# Nanobody design against an Acinetobacter mannitol repressor

Target, the mannitol repressor from an unclassified Acinetobacter: MQDFDSYQEKMKLKHPKIFENASKVSNLFGESDRGATLIAAAILEYQLEEILFSFFRDIKSAKELLNGFNAPLGTFSSKIKISHALGLIEDDEYNQIEIFRKIRNQFAHEFNSLSFESKGVKERIINLSKPIDKTYGMRECFDSWFLTLNSSLLFRAEIIRKEKRKTRIFTNKPIRCNIVELKDKPIKK

Starting nanobody, numbered sequentially along the chain: QVQLQESGGGLVQPGGSLRLSCAASGSDISNFFIGWYRQAPGKQREQVATIYFNGNARYADSVKGRFTISRDNAKNTVYLQMNSLKPEDTAVYYCNARRYVGGMLFPESWGQGTQVTVSS

Nothing was measured: all structures and binding effects below are computed predictions.

## Candidate 1

The starting nanobody, the first template, received glutamate in place of both Tyr52 (CDR2) and Tyr100 (CDR3), and isoleucine in place of Leu105 (CDR3). Predicted binding was weaker, with no reliable pose. Both tyrosines had rested against the target's Phe29, and Tyr100 and Leu105 against its Leu147. Carboxylates probably suited this nonpolar surface poorly.

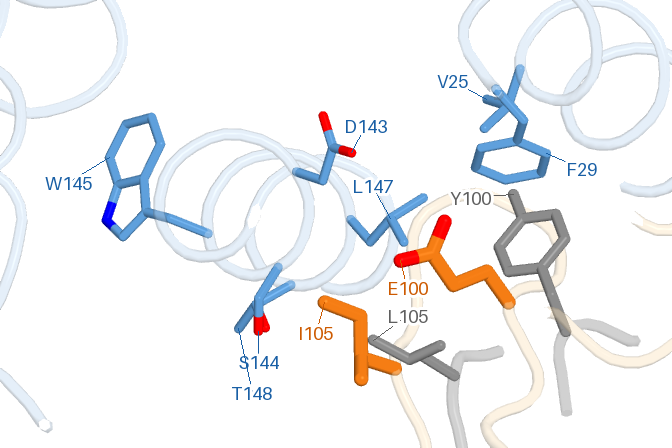
Glu100 and Ile105 laid onto the template's pose near target Val25, Phe29 and Leu147, with old side chains gray, new ones orange and target residues blue. These views use one predicted model apiece and draw its polar contacts as dashes; the discussion ignores those that don't recur across predictions.

## Candidate 2

CDR3 took glutamate in place of Arg99, leucine in place of Tyr100 and proline in place of Glu108. Predicted binding was essentially unchanged, and the template stayed. Glu99 lost the arginine's contact with target Phe4, Leu100 kept only target Phe29, and Pro108 could not hydrogen-bond to target Tyr136. Why these losses cost so little was unclear.

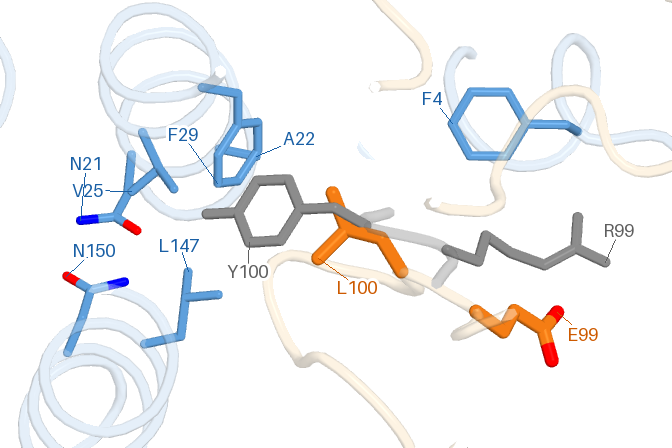
Leu100 and Glu99 with target Phe4, Val25, Phe29 and Leu147.

## Candidate 3

With tyrosine in place of Asn56 and glycine in place of Arg58 in CDR2, plus phenylalanine in place of Leu105, the candidate came out behind in the prediction. Its placement was uncertain. In the template, Asn56 and Arg58 had hydrogen-bonded to the backbone of a target loop at Phe29 and Glu31, respectively, and Arg58 had formed a salt bridge with target Asp33. Removing these polar anchors may have loosened CDR2.

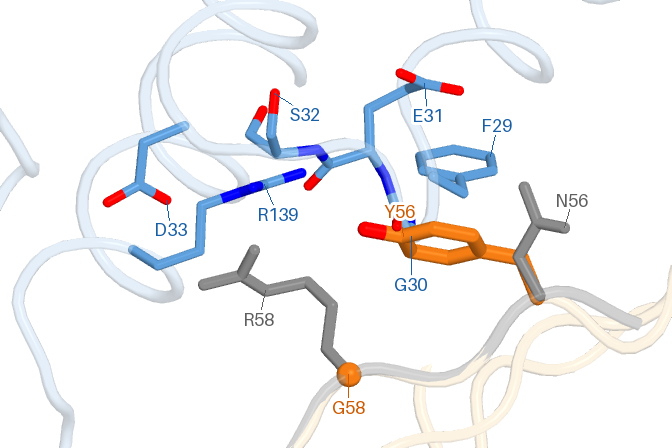
Tyr56 and Gly58 laid onto the template's pose beside target Phe29, Gly30, Glu31 and Asp33.

## Candidate 4

Phenylalanine in place of Asn56 and asparagine in place of Gly103 (CDR3) gave a poorer predicted binder, without a dependable pose. A phenyl ring could not reproduce the hydrogen bond from Asn56 to the target backbone, a plausible cause. Gly103 had only grazed target Ala22, Ser151 and Leu154, and its mutation could not be judged separately.

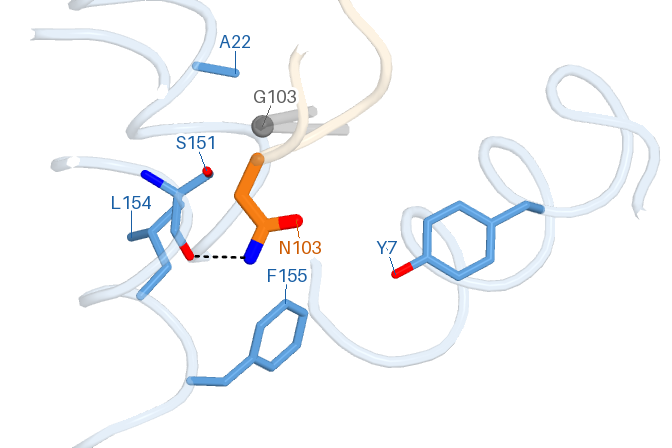
Asn103 with target Ala22, Ser151 and Leu154.

## Candidate 5

This candidate carried phenylalanine in place of Tyr100, arginine in place of Gly102 and serine in place of Gly103, all in CDR3. It came out level in the prediction and was not kept. Where the glycines had scarcely reached the target, Arg102 lay against its Ile18 and Phe19, and Ser103 hydrogen-bonded to its Asn21 and Ala22 backbone. Phe100 held only target Val25 and Phe29. The cost of placing polar groups on a largely nonpolar patch may have offset the added contact.

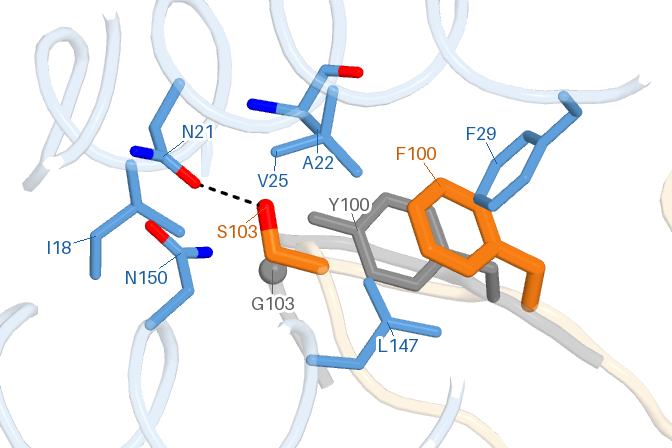
Phe100 and Ser103 with target Asn21, Ala22, Val25 and Phe29.

## Candidate 6

The mutations were methionine in place of Asn54 (CDR2), aspartate in place of Tyr100 and asparagine in place of Leu105. The result was expected to be a weaker binder, and no convincing complex emerged. Asn54 had hydrogen-bonded to the backbone of target Ser26, which methionine's side chain could not do. The other mutations made nonpolar contact sites polar, so any of them could have contributed.

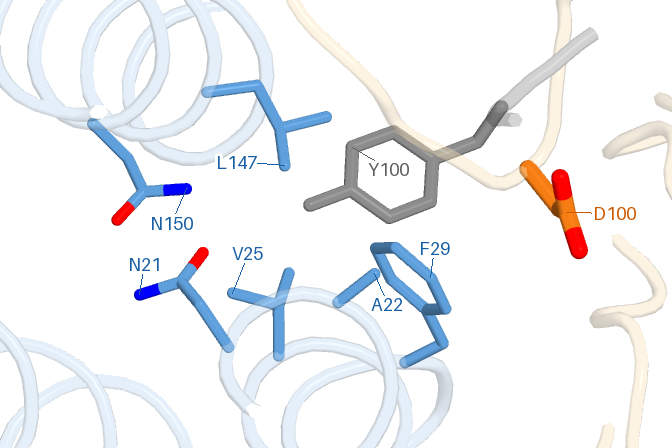
Asp100 laid onto the template's pose near target Ala22, Val25, Phe29 and Leu147.

## Candidate 7

Lysine went in place of both Arg58 and Tyr100. Predicted binding was weaker, and the pose was unresolved. Lys58 retained the positive charge but lacked the branched guanidinium suited to engaging target Glu31 and Asp33 together. At binder position 100, a positive charge seemed no more suitable than the earlier negative ones.

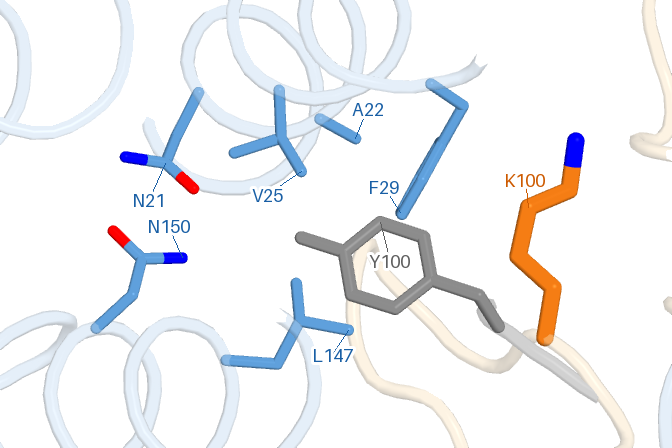
Lys100 with target Ala22, Val25, Phe29 and Leu147.

## Candidate 8

Histidine in place of Phe33 (CDR1) was combined with phenylalanine in place of Gly102 and valine in place of Gly103. The candidate was a better predicted binder and became the template.

Phe102 settled against Met11, Phe19 and Leu154 on the target's helices. Val103 covered target Ala22 and Val25, which the binder's Tyr100 gave up. His33 kept target Phe29 but lost Leu147. Burying hydrophobic surface that the glycines had left open was the likeliest benefit, though no mutation was tested alone.

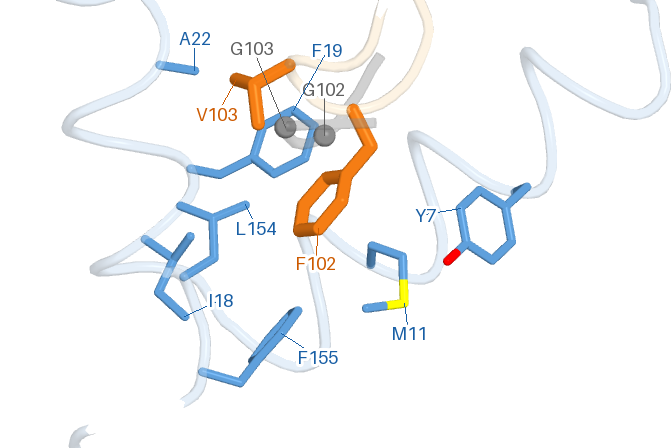
Phe102 and Val103 with target Met11, Phe19, Ala22 and Leu154.

## Candidate 9

Arginine in place of Asn31 (CDR1) and phenylalanine in place of Tyr100 left predicted binding about the same, so neither was kept. Arg31 formed a salt bridge with target Asp5, where asparagine had had no stable partner. Phe100 stayed on target Phe29 and exchanged Leu147 for Val25, while the binder's Val103 shifted from Val25 to Ser151. The packing seemed to have been rearranged more than extended.

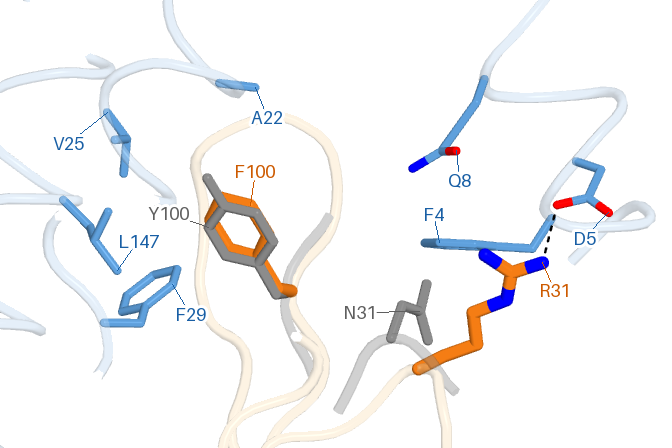
Phe100 and Arg31 with target Asp5, Val25, Phe29 and Leu147.

## Candidate 10

CDR3 received leucine in place of Val101 and phenylalanine in place of Val103. The prediction put the candidate even with the template, which was retained. Phe103 added target Ile18, Asn21 and Leu154 to the valine's contacts, while Leu101 held target Phe4 but lost Tyr7. Extra bulk brought no evident net benefit.

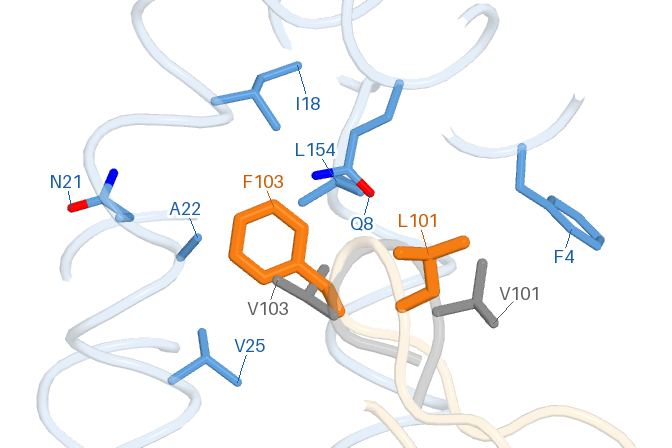
Phe103 and Leu101 with target Phe4, Ile18, Ala22, Val25 and Leu154.

## Candidate 11

With serine in place of Asn31, and lysine in place of Asn96 and alanine in place of Leu105 in CDR3, the candidate was a comparable predicted binder. It was set aside. Binder position 31 remained unengaged, while Lys96 gained a salt bridge to target Glu140. Ala105 no longer reached target Leu147, and the binder's Phe102 and Trp110 lost target Leu154 and Thr135, respectively. The ion pair may have balanced the lost packing.

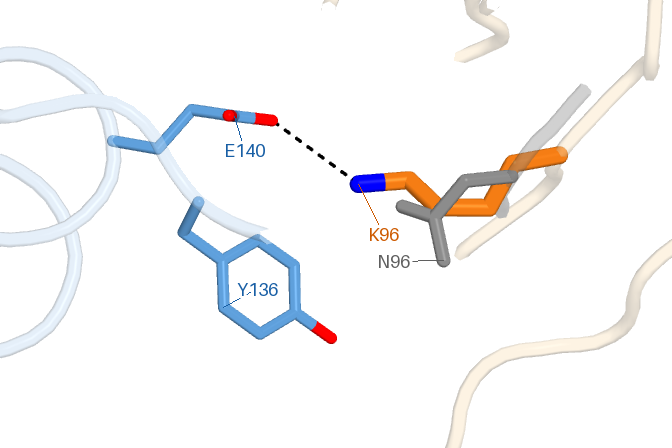
Lys96 with target Tyr136 and Glu140.

## Candidate 12

Tyrosine in place of Arg98, glutamine in place of Tyr100 and phenylalanine in place of Val103 were introduced in CDR3. Predicted binding was much weaker. Neither residue at binder position 98 held the target. Gln100 still met target Phe29 and Leu147, but with a polar amide, perhaps at a desolvation cost. Phe103 lay on target Ile18, Ser151 and Leu154, away from Ala22 and Val25, and the binder's Phe102 lost Leu154. Since candidate 10 had tolerated Phe103, the other mutations or the combination were more suspect.

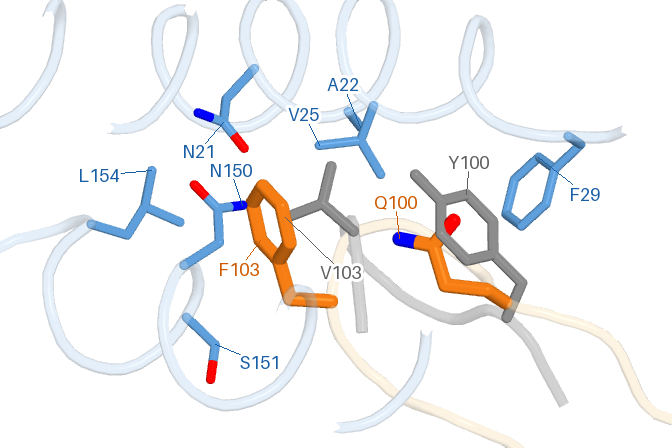
Phe103 and Gln100 with target Phe29, Ser151 and Leu154.

## Candidate 13

This candidate had threonine in place of His33, glycine in place of Asn96 and phenylalanine in place of Tyr100. It came out far behind in the prediction and lacked a credible pose. Phe100 had been tolerated before, which pointed to the other mutations. Threonine may have been too short to replace the His33 ring against target Phe29, or glycine may have loosened the base of CDR3.

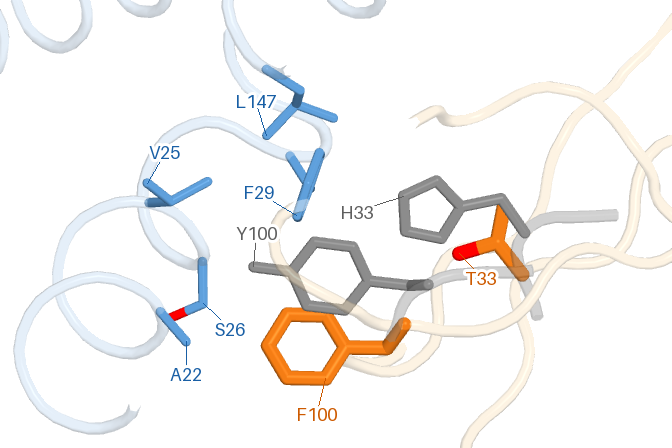
Phe100 and Thr33 with target Val25, Phe29 and Leu147.

## Candidate 14

Proline in place of Asp28 (CDR1), phenylalanine in place of Tyr100 and threonine in place of Phe106 (CDR3) gave a design expected to be a stronger binder. It became the template.

Thr106 touched target Phe4, where the larger ring had found no lasting contact, and the binder's Arg99 gained a salt bridge to target Asp5. Phe100 lay on target Val25 and Phe29, as in candidate 9. Pro28, like the aspartate, stayed off the target, though it may have stiffened CDR1. A closer fit to the target's first helix plausibly explained the gain.

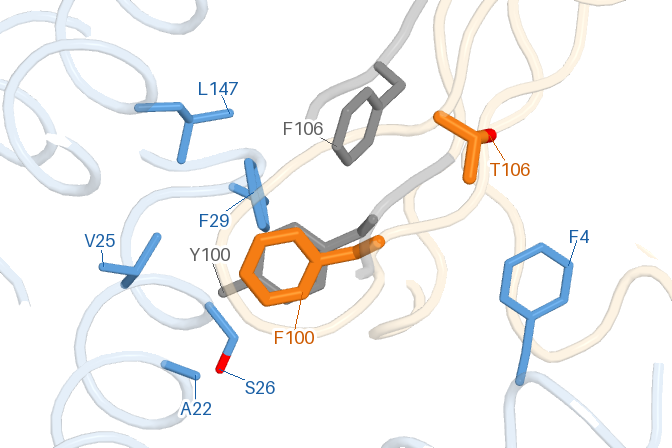
Phe100 and Thr106 with target Phe4, Val25 and Phe29.

## Candidate 15

Arginine in place of Asn31 came with glutamate in place of Arg99 and leucine in place of Phe100. The candidate was a much poorer predicted binder. Glu99 lost the salt bridge to target Asp5, Arg31 formed none, and the binder's Thr106 left target Phe4. Leu100 traded target Val25 for Leu147. Glu99 and Leu100 had been tolerated in candidate 2, perhaps because that earlier template had no Asp5 bridge to lose.

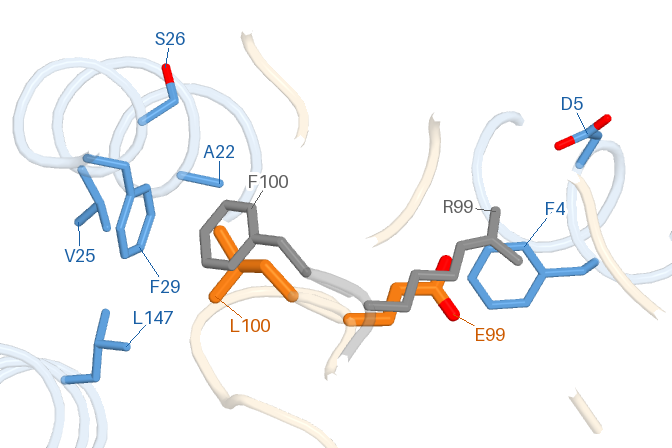
Leu100 and Glu99 with target Phe4, Asp5, Val25, Phe29 and Leu147.

## Candidate 16

With valine in place of Asn56, aspartate in place of Arg99 and leucine in place of Phe102, predicted binding was far weaker. No trustworthy pose remained. The mutations removed the side chain that hydrogen-bonded to target Phe29, reversed the charge facing target Asp5, and shrank the group nestled among target Tyr7, Met11, Ile18, Leu154 and Phe155. Their shares of the loss could not be separated.

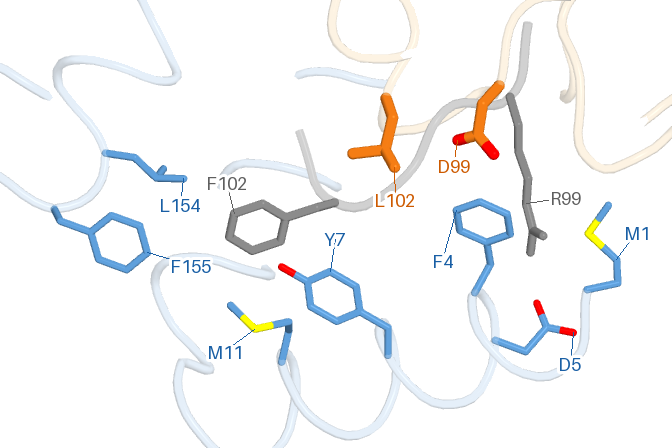
Leu102 and Asp99 laid onto the template's pose near target Asp5, Tyr7, Met11 and Phe155.

## Candidate 17

Arginine in place of Asn31 was paired with proline in place of Glu108. The candidate came out ahead in the prediction and became the template.

Arg31 turned a glancing contact with target Asp5 into a salt bridge, and the backbone of the binder's Phe102 gained a hydrogen bond to target Gln8. Pro108 gave up the glutamate's hydrogen bond to target Tyr136, but may have steadied CDR3. Both mutations had appeared in earlier candidates without a gain, so the benefit seemed to depend on context.

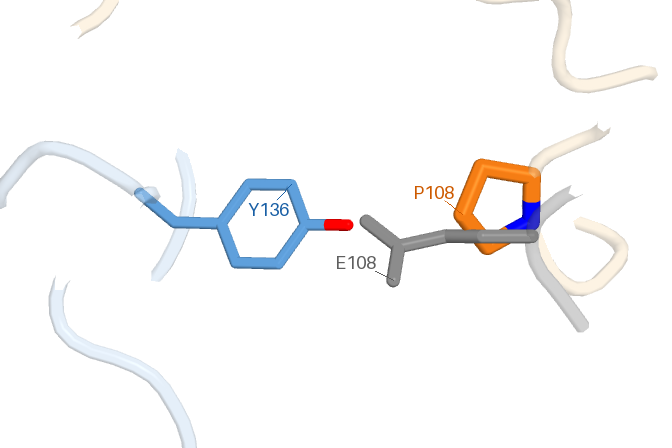
Pro108 with target Tyr136.

## Candidate 18

Arginine in place of Tyr52, tyrosine in place of Phe100 and leucine in place of Phe102 produced a design expected to be a much weaker binder. Its position on the target was uncertain. Tyr100 had served in earlier templates, so the likelier causes were the loss of the Tyr52 ring from target Phe29 and Gly30, or poorer filling by Leu102 beside target Met11, Phe19 and Phe155.

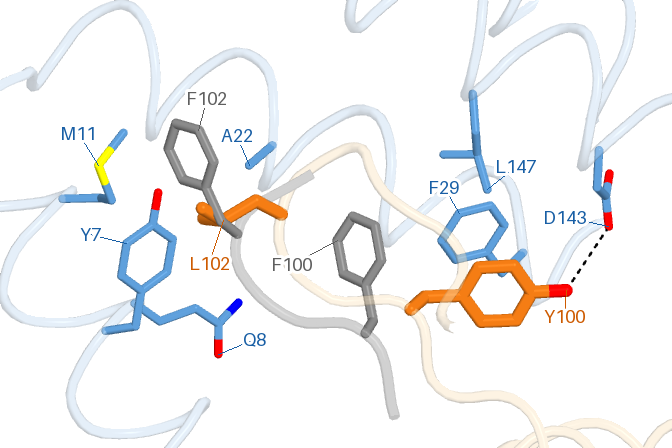
Leu102 and Tyr100 with target Tyr7, Met11, Phe29 and Leu147.

## The final design

Candidate 17 was the best overall, with a confidently modelled interface and much stronger predicted binding than the start. It carried Pro28, Arg31, His33, Phe100, Phe102, Val103, Thr106 and Pro108.

Final sequence: QVQLQESGGGLVQPGGSLRLSCAASGSPISRFHIGWYRQAPGKQREQVATIYFNGNARYADSVKGRFTISRDNAKNTVYLQMNSLKPEDTAVYYCNARRFVFVMLTPPSWGQGTQVTVSS

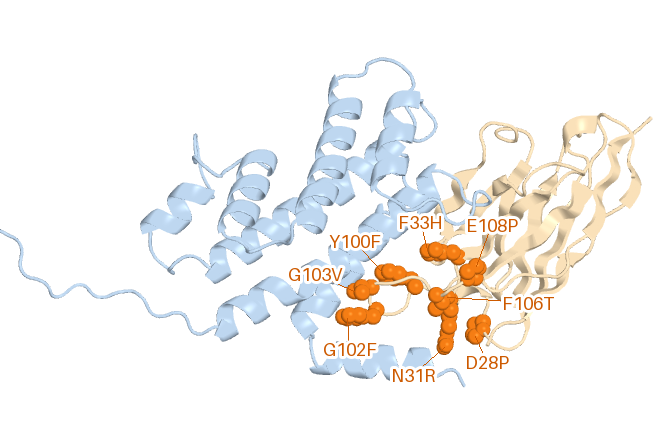
The final complex, with the target pale blue, the binder pale orange and side chains that differ from the start as orange spheres.

## What the predictions favored

Mutations always came in groups, so these preferences are inferences. The predictions favored rings around target Phe29, supplied by binder His33, Tyr52, Phe53 and either tyrosine or phenylalanine at 100. They also favored hydrophobic filling of the target's helical surface: phenylalanine at binder position 102, against Tyr7, Met11, Phe19 and Phe155, with valine sufficient at 103.

Polar groups fitted at the margins. Binder Asn54, Asn56 and Arg58 held the target loop from Phe29 through to Asp33, while Arg31 and Arg99 paired with target Asp5. Framework residues Tyr37, Gln44, Arg45 and Gln47, never varied, covered target Lys134 to Tyr136 and Glu140.

The predictions disfavored combinations that put charged or strongly polar side chains at binder position 100, charge at 52 or leucine at 102. The same held for replacing Asn54, Asn56 or Arg58, and for an acid at 99 once the bridge to target Asp5 had formed.